# Minibinder variants against a gammaproteobacterial 5-formyltetrahydrofolate cyclo-ligase

Target sequence: MEDLPLSKAVIRRDMRSRRRALPASKRQQAAEAVTRQLASLALWQRARRIAVYHANDGEIDPTPLVRDLRRAGKTPYLPIIQTDSSLRFAAWEADQPLIDNRFGIPEPGGKSLPASALDIILLPLVAWDLRGNRLGMGGGFYDRALESAADVIKMGLAYDCQQLPALPSQPWDVPLDFVVTESALYQCQGHT

Starting binder: MSSSGDSADDSEEARRARRIIRLLLRVARRRGDRETVRRLRAIRRAYSSGRISTDEAYERGMEVFRRIIEKYPKGKDPDFKDLYFNFLQ

Modelled complex:
């Protein structure tokens, strides 16, 4: 097995199973630990426009990060699915209700921006490696949104158990700059 | 029924790939999109016969979903939320 490439389906199954096996208390602890680690990072402190995501299927919940951003006078951004299957991002104001899109996903209603207008994008993922490769659910929406956003800092939020020694990559894949887990912040190779 | 039932491969990823193809078929049929239905049936046959892997079935399913959301940019469907969370988030 170590000498053979793992299929994406097998990796997704194994990593999602590991993530689902985490107790809720461990998930809450991880969300808080990621928040504390980012709070001390200078590039995080300087960032003004930071995109987050809605946690799904046991992903690290960015709610503590959102709360800290707002306490610091910053407004987080959420992805907006476009009719051409691309992503833009709009401010998530605390006092404005989100509106379900045609997929039933809550989105902010204000002006949207391209990914290139953001300072930091947080990405959910299923698996990651130290070179900044990631495996998501396969839609490619973040990769497309990031094609023209070379200067945006790309951070994966993940659990330690989702790390693999190596993931396959293609020349057009957009690598992560950082991965932040419950235990550490990892700076990925060659992107900062 | 149209369900093939569990194959010898009872893995979660195999069940998920089959579910995704089934959800896409329901969407395409509600739209009357005969070309997309034919494409999805071909993918299902290739997968069930072992001609394509679970990864390939998933990737082809994802391509079909992307085409649907672009072809019907204002369309809604009761299965879109499940498809979104299985593919895109």
């Amino acid at each position: 097995m170590e000498d053979l490439p793992l299929s994406k389906a097998v990796i997704r199954r194994d990593m999602r199973s590991r993530r689902r096996a985490l107790p809720a208390s461990k998930r809450q602890q991880a969300a808080e630990a990621v928040t504390r680690q980012l709070a001390s990072l200078a590039l995080w402190q300087r960032a003004r426009r930071i995109a987050v995501y809605h946690a799904n299927d046991g992903e690290i919940d960015p709610t503590p990060l959102v709360r800290d951003l707002r306490r610091a006078g910053k407004t987080p951004y959420l992805p907006i699915i476009q009719t051409d299957s691309s992503l833009r991002f709009a401010a998530w104001e605390a006092d404005q209700p989100l509106i379900d899109n045609r997929f039933g996903i809550p989105e902010p209603g204000g002006k949207s921006l391209p990914a290139s207008a953001l300072d930091i994008i947080l990405l959910p993922l299923v698996a990651w490696d130290l070179r900044g490769n990631r495996l998501g659910m396969g839609g490619g929406f973040y990769d497309r949104a990031l094609e023209s956003a070379a200067d945006v800092i790309k951070m994966g939020l993940a659990y330690d158990c989702q790390q693999l020694p190596a993931l396959p990559s293609q020349p057009w894949d957009v690598p992560l700059d950082f991965v932040v887990t419950e235990s550490a912040l990892y700076q990925c190779q060659g992107h900062t | 029924m149209s369900s093939s039932g569990d194959s010898a491969d009872d893995s979660e990823e195999a069940r998920r790939a089959r579910r995704i193809i089934r959800l896409l078929l329901r969407v395409a049929r509600r739209r009357g999109d005969r070309e997309t239905v034919r494409r999805l049936r071909a993918i299902r046959r290739a997968y069930s016969s072992g001609r394509i892997s679970t990864d390939e079935a998933y990737e082809r399913g994802m391509e079909v979903f992307r085409r649907i959301i672009e072809k019907y940019p204002k369309g809604k469907d009761p299965d879109f939320k499940d498809l979104y969370f299985n593919f895109l988030q």

All structures and binding changes below were predicted computationally, not measured.

## Y58A

Binder Y58, in helix 3, rested against target M137. Following Y58A, the binder was predicted to bind about as strongly as before, and the start remained the working design. A58 made no steady contact, suggesting that the ring was dispensable.

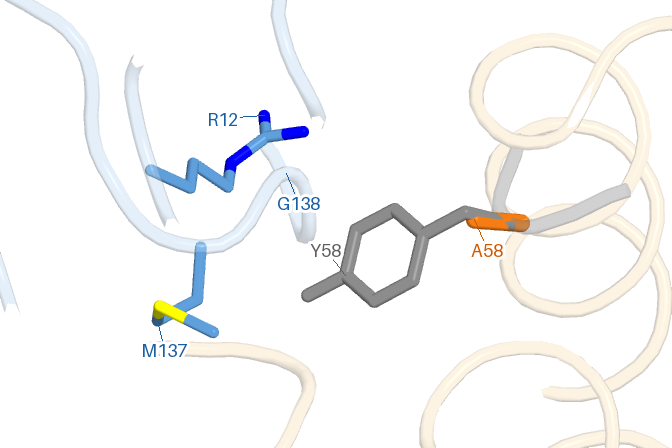
Y58A near target R12, M137 and G138, with the old side chain gray, the new one orange and target residues blue. These views use one predicted model apiece and draw its polar contacts as dashes; the text counts only contacts that most of the models share.

## L88K

Binder L88, in the tail, touched target F141. Predicted binding was on par with the working design, so L88K was not kept. K88 hydrogen-bonded to the target H54 backbone while binder Y84 picked up target F141, perhaps compensating.

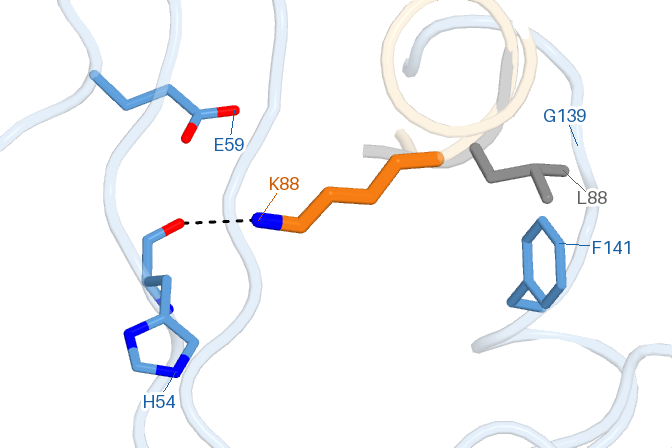
L88K near target H54 and F141.

## R66N and F85S

Binder R66 hydrogen-bonded to the target G139 backbone beside like-charged R144; binder F85 touched target N56 and I105. Predicted affinity held steady, and neither mutation was kept. N66 hydrogen-bonded to target S85, while the new serine only grazed target N56. Reduced repulsion may have offset lost packing.

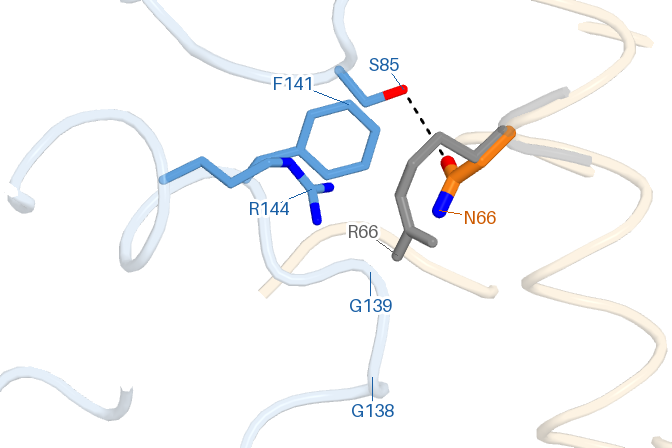
R66N near target S85, G139 and R144.

## P73N, F80I and L88V

Binder P73 contacted target T83 and R102, while binder F80 and L88 met target F103 and F141, respectively. The modelled interaction was weakened. No reliable pose emerged; poorer packing against the target's rings was plausible, but no mutation was isolated.

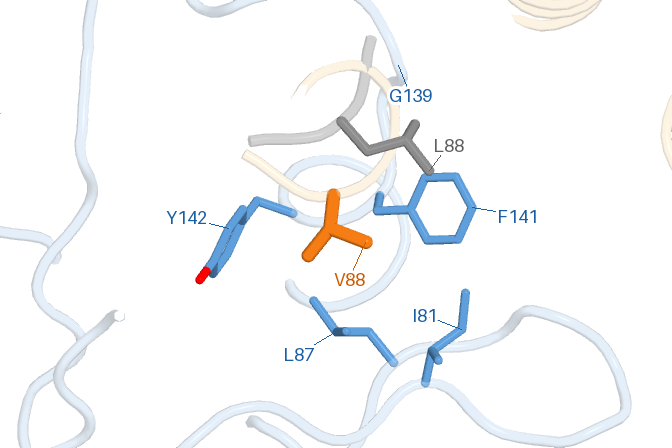
L88V near target I81, L87 and F141.

## R66Q and Y84F

Binder R66 contacted target G139 and R144; binder Y84, in helix 4, lay against target I81, F103 and I105. Following these mutations, predicted binding was about as strong as before, and neither was retained. Q66 touched target S85. F84 kept the tyrosine's partners and added target F141, suggesting that the hydroxyl was unnecessary.

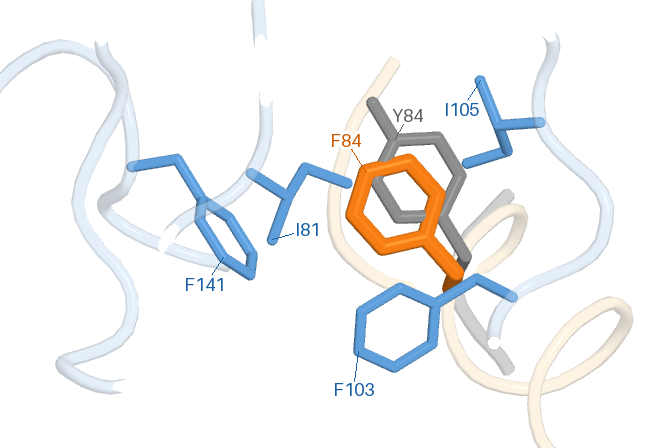
Y84F among target I81, F103, I105 and F141.

## G75E and F85W

The backbone of binder loop residue G75 hydrogen-bonded to target R102; binder F85 touched target N56 and I105. This variant's predicted binding was stronger, and it became the working design. E75 kept the backbone bond, and W85 additionally reached target H54. The larger ring may have helped, though its effect was not separated from that of G75E.

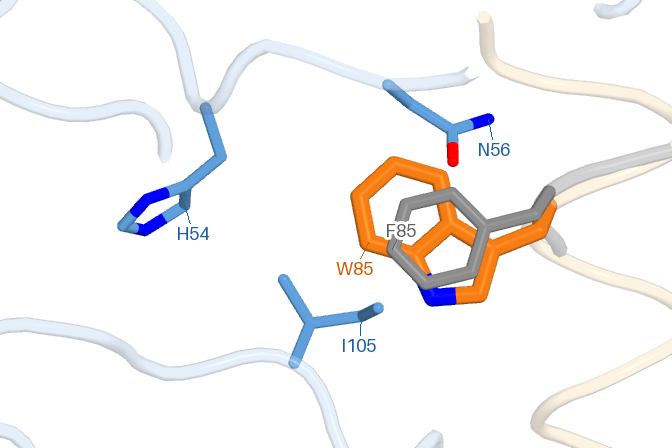
F85W beside target H54, N56 and I105.

## E12W, M62Q and F87T

Binder E12 formed salt bridges with target R16 and R20. Binder M62 covered target G138 and G139, and binder F87 shared a backbone hydrogen bond with the latter. Predicted affinity declined sharply. The complex had no dependable pose; losing charge pairing was one possible cause among three changes.

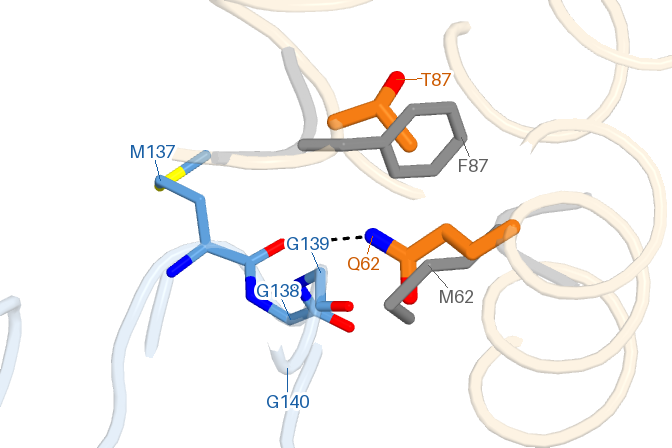
M62Q and F87T near target M137, G138 and G139.

## E13L and D55S

Binder E13 touched target A9 and R13 and paired with target R16. Binder D55 lay against target S7, K8 and A9, hydrogen-bonding to the backbone of the last two. The modelled interaction was greatly weakened. The binder could not be placed confidently, perhaps because two carboxylates facing a basic helix were gone.

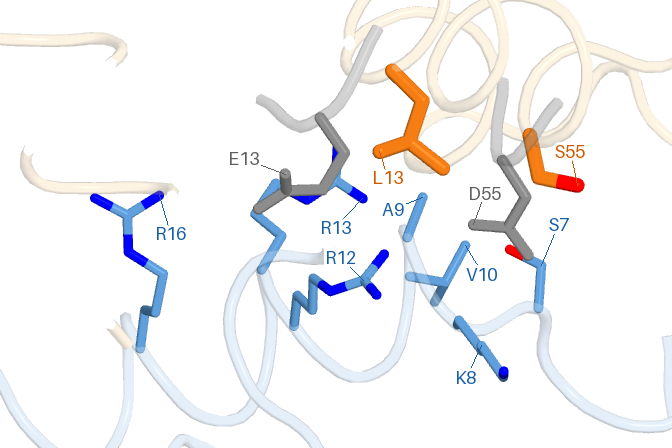
D55S and E13L near target K8, A9, R13 and R16.

## E13V and F80K

Binder E13 formed a salt bridge with target R16, and binder F80 leaned on target F103. Following these mutations, the binder was predicted to bind far more weakly. No reliable pose remained. Losing either the charge pair or the aromatic packing could have been responsible.

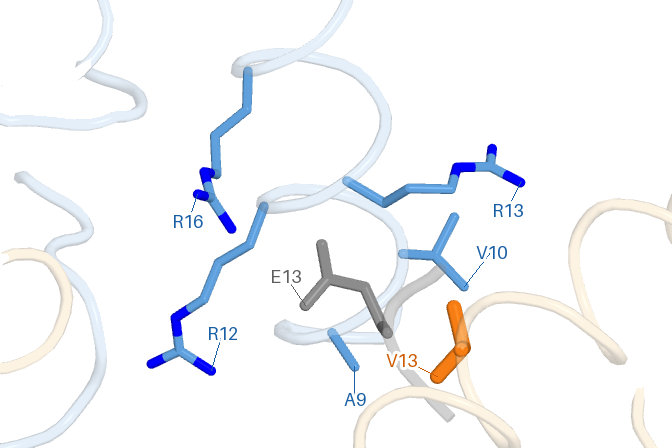
E13V near target A9, R13 and R16.

## E13L

Binder E13, in helix 1, contacted target A9, R13 and R16. With E13L alone, computed binding was far weaker than the working design's. The pose was again uncertain; a hydrophobic side chain probably suited this arginine-rich patch poorly. Because E13L sufficed for a large loss, the earlier effect of D55S remained unknown.

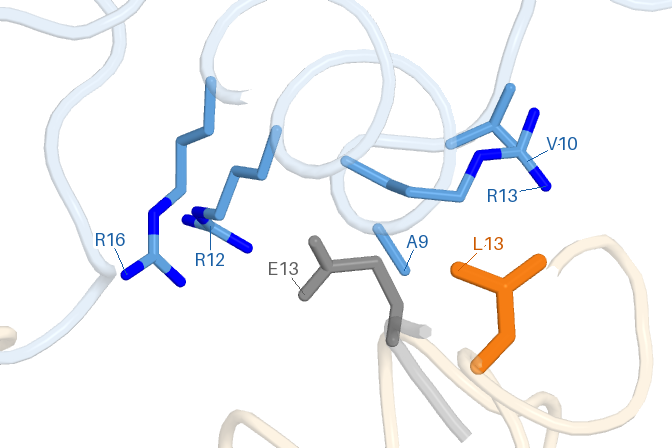
E13L facing target R12, R13 and R16.

## T54M and D55Q

Binder T54 touched target A9, and binder D55 hydrogen-bonded to the backbone of target K8 and A9. Predicted affinity fell steeply, with no trustworthy pose. A short carboxylate suits the exposed amides at the start of a helix, so glutamine may have fitted badly, although methionine's bulk could also have interfered.

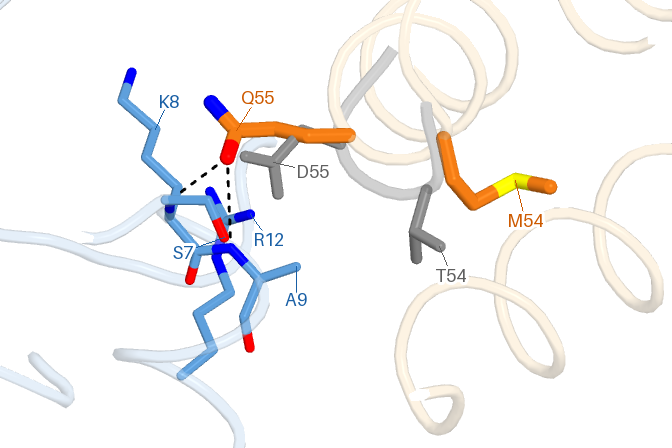
D55Q and T54M near target S7, K8 and A9.

## D55L, I69L and E70R

Binder D55 held the target K8 and A9 backbone; binder I69 contacted target R102, F103 and F141; binder E70 met target D84 and S85. The modelled interaction was weakened. L55 and R70 made no steady contacts, and L69 retained only target F103. Lost hydrogen bonds at any of the three sites could have contributed.

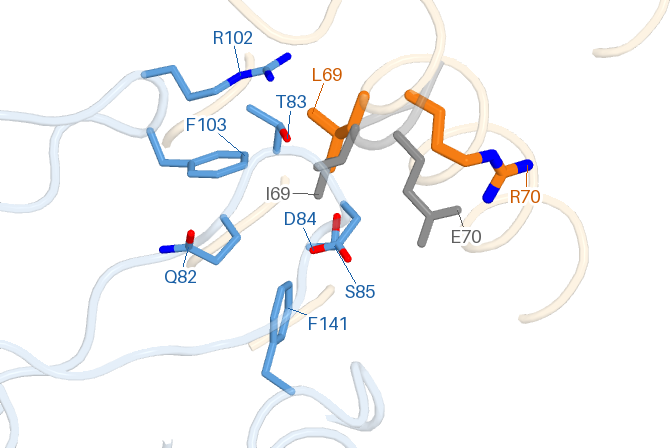
I69L and E70R near target D84, S85, F103 and F141.

## S11D and F87N

Binder S11 brushed target R13, and binder F87 bonded backbone to backbone with target G139. Following these mutations, the binder was expected to bind more weakly. D11 found no steady partner, while N87 touched target M137 and hydrogen-bonded to the G139 backbone. Binder M62, F65 and E75 lost contacts with target G138, F103 and R102, respectively, possibly outweighing gains around the binder's tail.

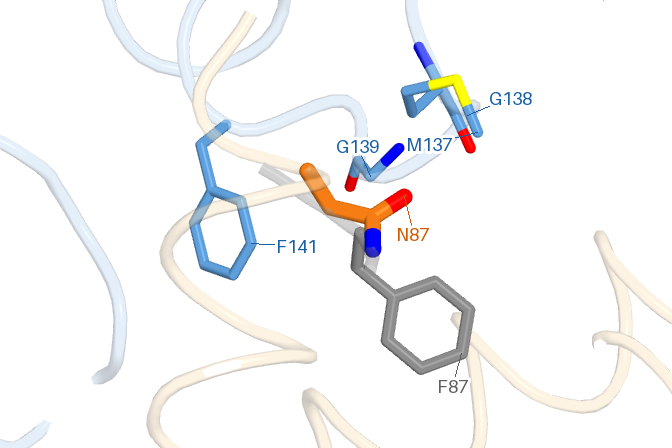
F87N near target M137 and G139.

## M62A, W85Q and F87L

Binder M62 covered target G138 and G139, binder W85 touched target H54, N56 and I105, and binder F87 bonded to target G139. Predicted binding was stronger than the working design's, and all three mutations were carried forward. A62 grazed target G138, Q85 had no steady partner, and L87 kept the backbone bond. Binder D55 gained a salt bridge with target R12. Smaller residues may have suited the target's glycine-rich loop, but the contacts did not clearly explain the gain.

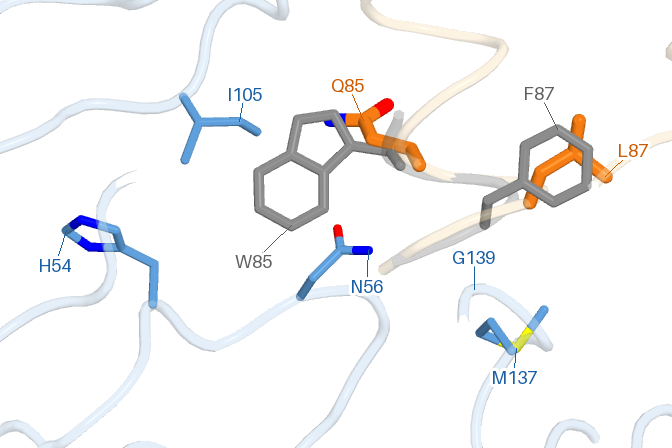
W85Q and F87L near target H54, N56, I105 and G139.

## Q89G

The binder's terminal Q89 rested on target N56. Predicted affinity improved, and Q89G joined the working design. G89 only skimmed target N56, E59 and M137. The pose shifted, pairing binder D55 with target R13 while breaking the salt bridge from binder E13 to target R16. Removing the side chain may have let the binder settle differently.

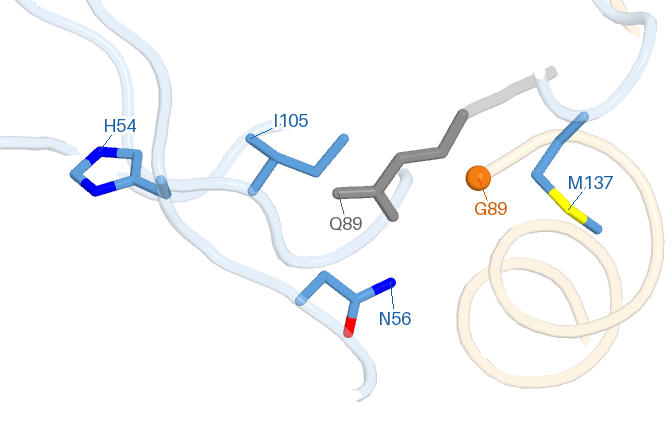
Q89G near target N56 and M137.

## L87F

In the shifted pose, binder L87 lightly touched target M137. With phenylalanine restored, the modelled interaction was weakened, so leucine stayed. The pose moved again: F87 lay against target G139 with a backbone hydrogen bond, and binder E12 regained its salt bridges. Binder D55 lost target R13 and binder F80 lost target R102. These mixed changes gave no clear explanation.

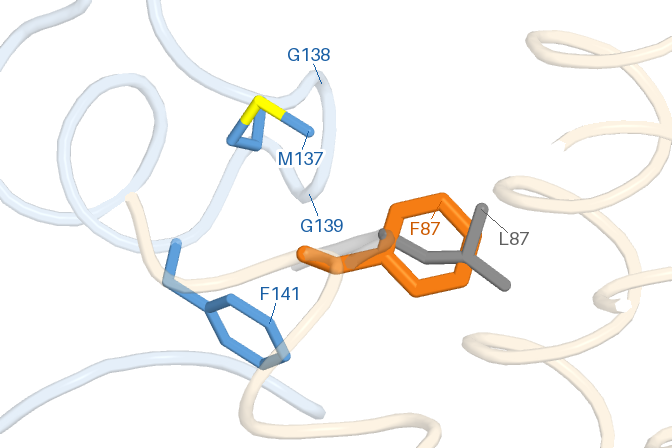
L87F near target M137 and G139, with the old binder laid onto the new pose.

## I69W and K81W

Binder I69 and K81 both touched target F103, and the I69 backbone hydrogen-bonded to target R102. Following these mutations, predicted binding was far weaker. No reliable pose emerged; either tryptophan may have overcrowded the space around target F103.

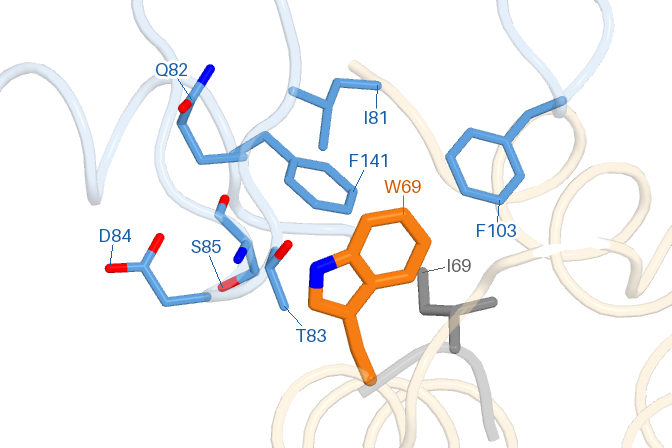
I69W near target I81, S85, F103 and F141.

## Y58I and Q85W

Binder Y58 now had no steady contact, and binder Q85 only brushed target R16 and N56. This variant's predicted binding was stronger than the working design's, and both mutations were kept. I58 grazed target R12, M137 and G138, while W85 lay against target H54, N56 and I105. The pose shifted, restoring salt bridges from binder E12 to target R16 and R20. Tryptophan packing plausibly helped, although it was not tested alone and an earlier variant had improved while losing it.

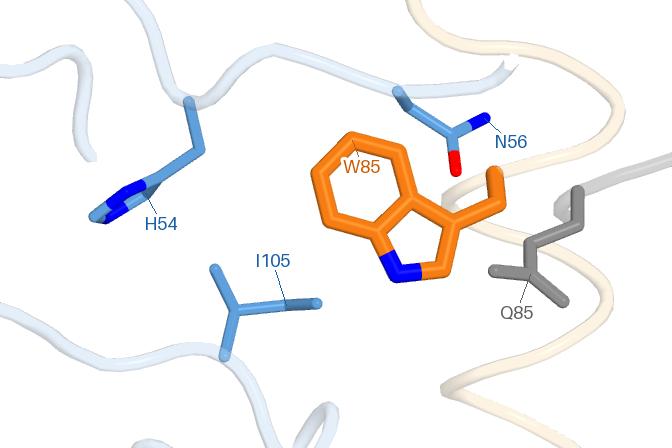
Q85W beside target H54, N56 and I105.

## Final design and target preferences

The last variant was the best overall, with far stronger predicted binding than the start and a confidently modelled interface. It carried Y58I, M62A, G75E, F85W, F87L and Q89G.

Final binder: MSSSGDSADDSEEARRARRIIRLLLRVARRRGDRETVRRLRAIRRAYSSGRISTDEAIERGAEVFRRIIEKYPKEKDPDFKDLYWNLLG

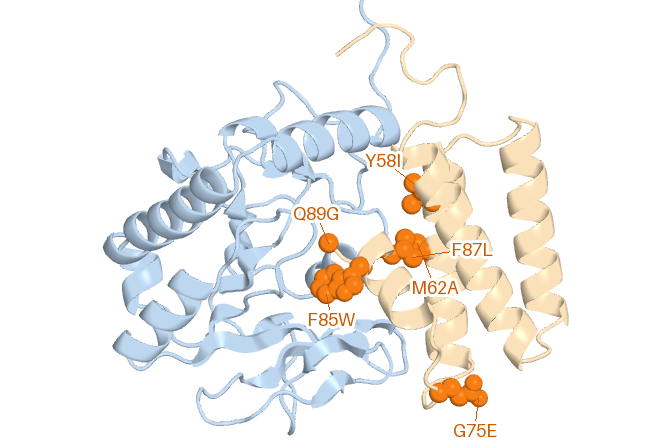
The final complex, with the target pale blue, the binder pale orange and side chains that differ from the start as orange spheres.

The predictions favored acidic binder residues facing the target's basic helix from K8 to R20. The evidence was clearest for binder E13; E12 and D55 were changed only in combinations, and E59 was untested.

Around target I81, F103, I105 and F141, they favored retaining the binder's hydrophobic F65, I69, F80 and an aromatic residue at 84. Backbone groups of binder residues 69, 72, 73 and 75 held target R102, and binder E70 hydrogen-bonded to target S85. Near the target's M137–G139 loop, the binder did better with leucine than phenylalanine at 87, and with glycine than glutamine at 89. Binder I58, A62, E75 and W85 were supported only alongside other mutations, while positions 66 and 88 tolerated polar replacements.

The predictions disfavored a hydrophobic residue at binder position 13, along with combinations that removed E12, D55 or F80, put small polar residues at 87, or placed tryptophans at 69 and 81.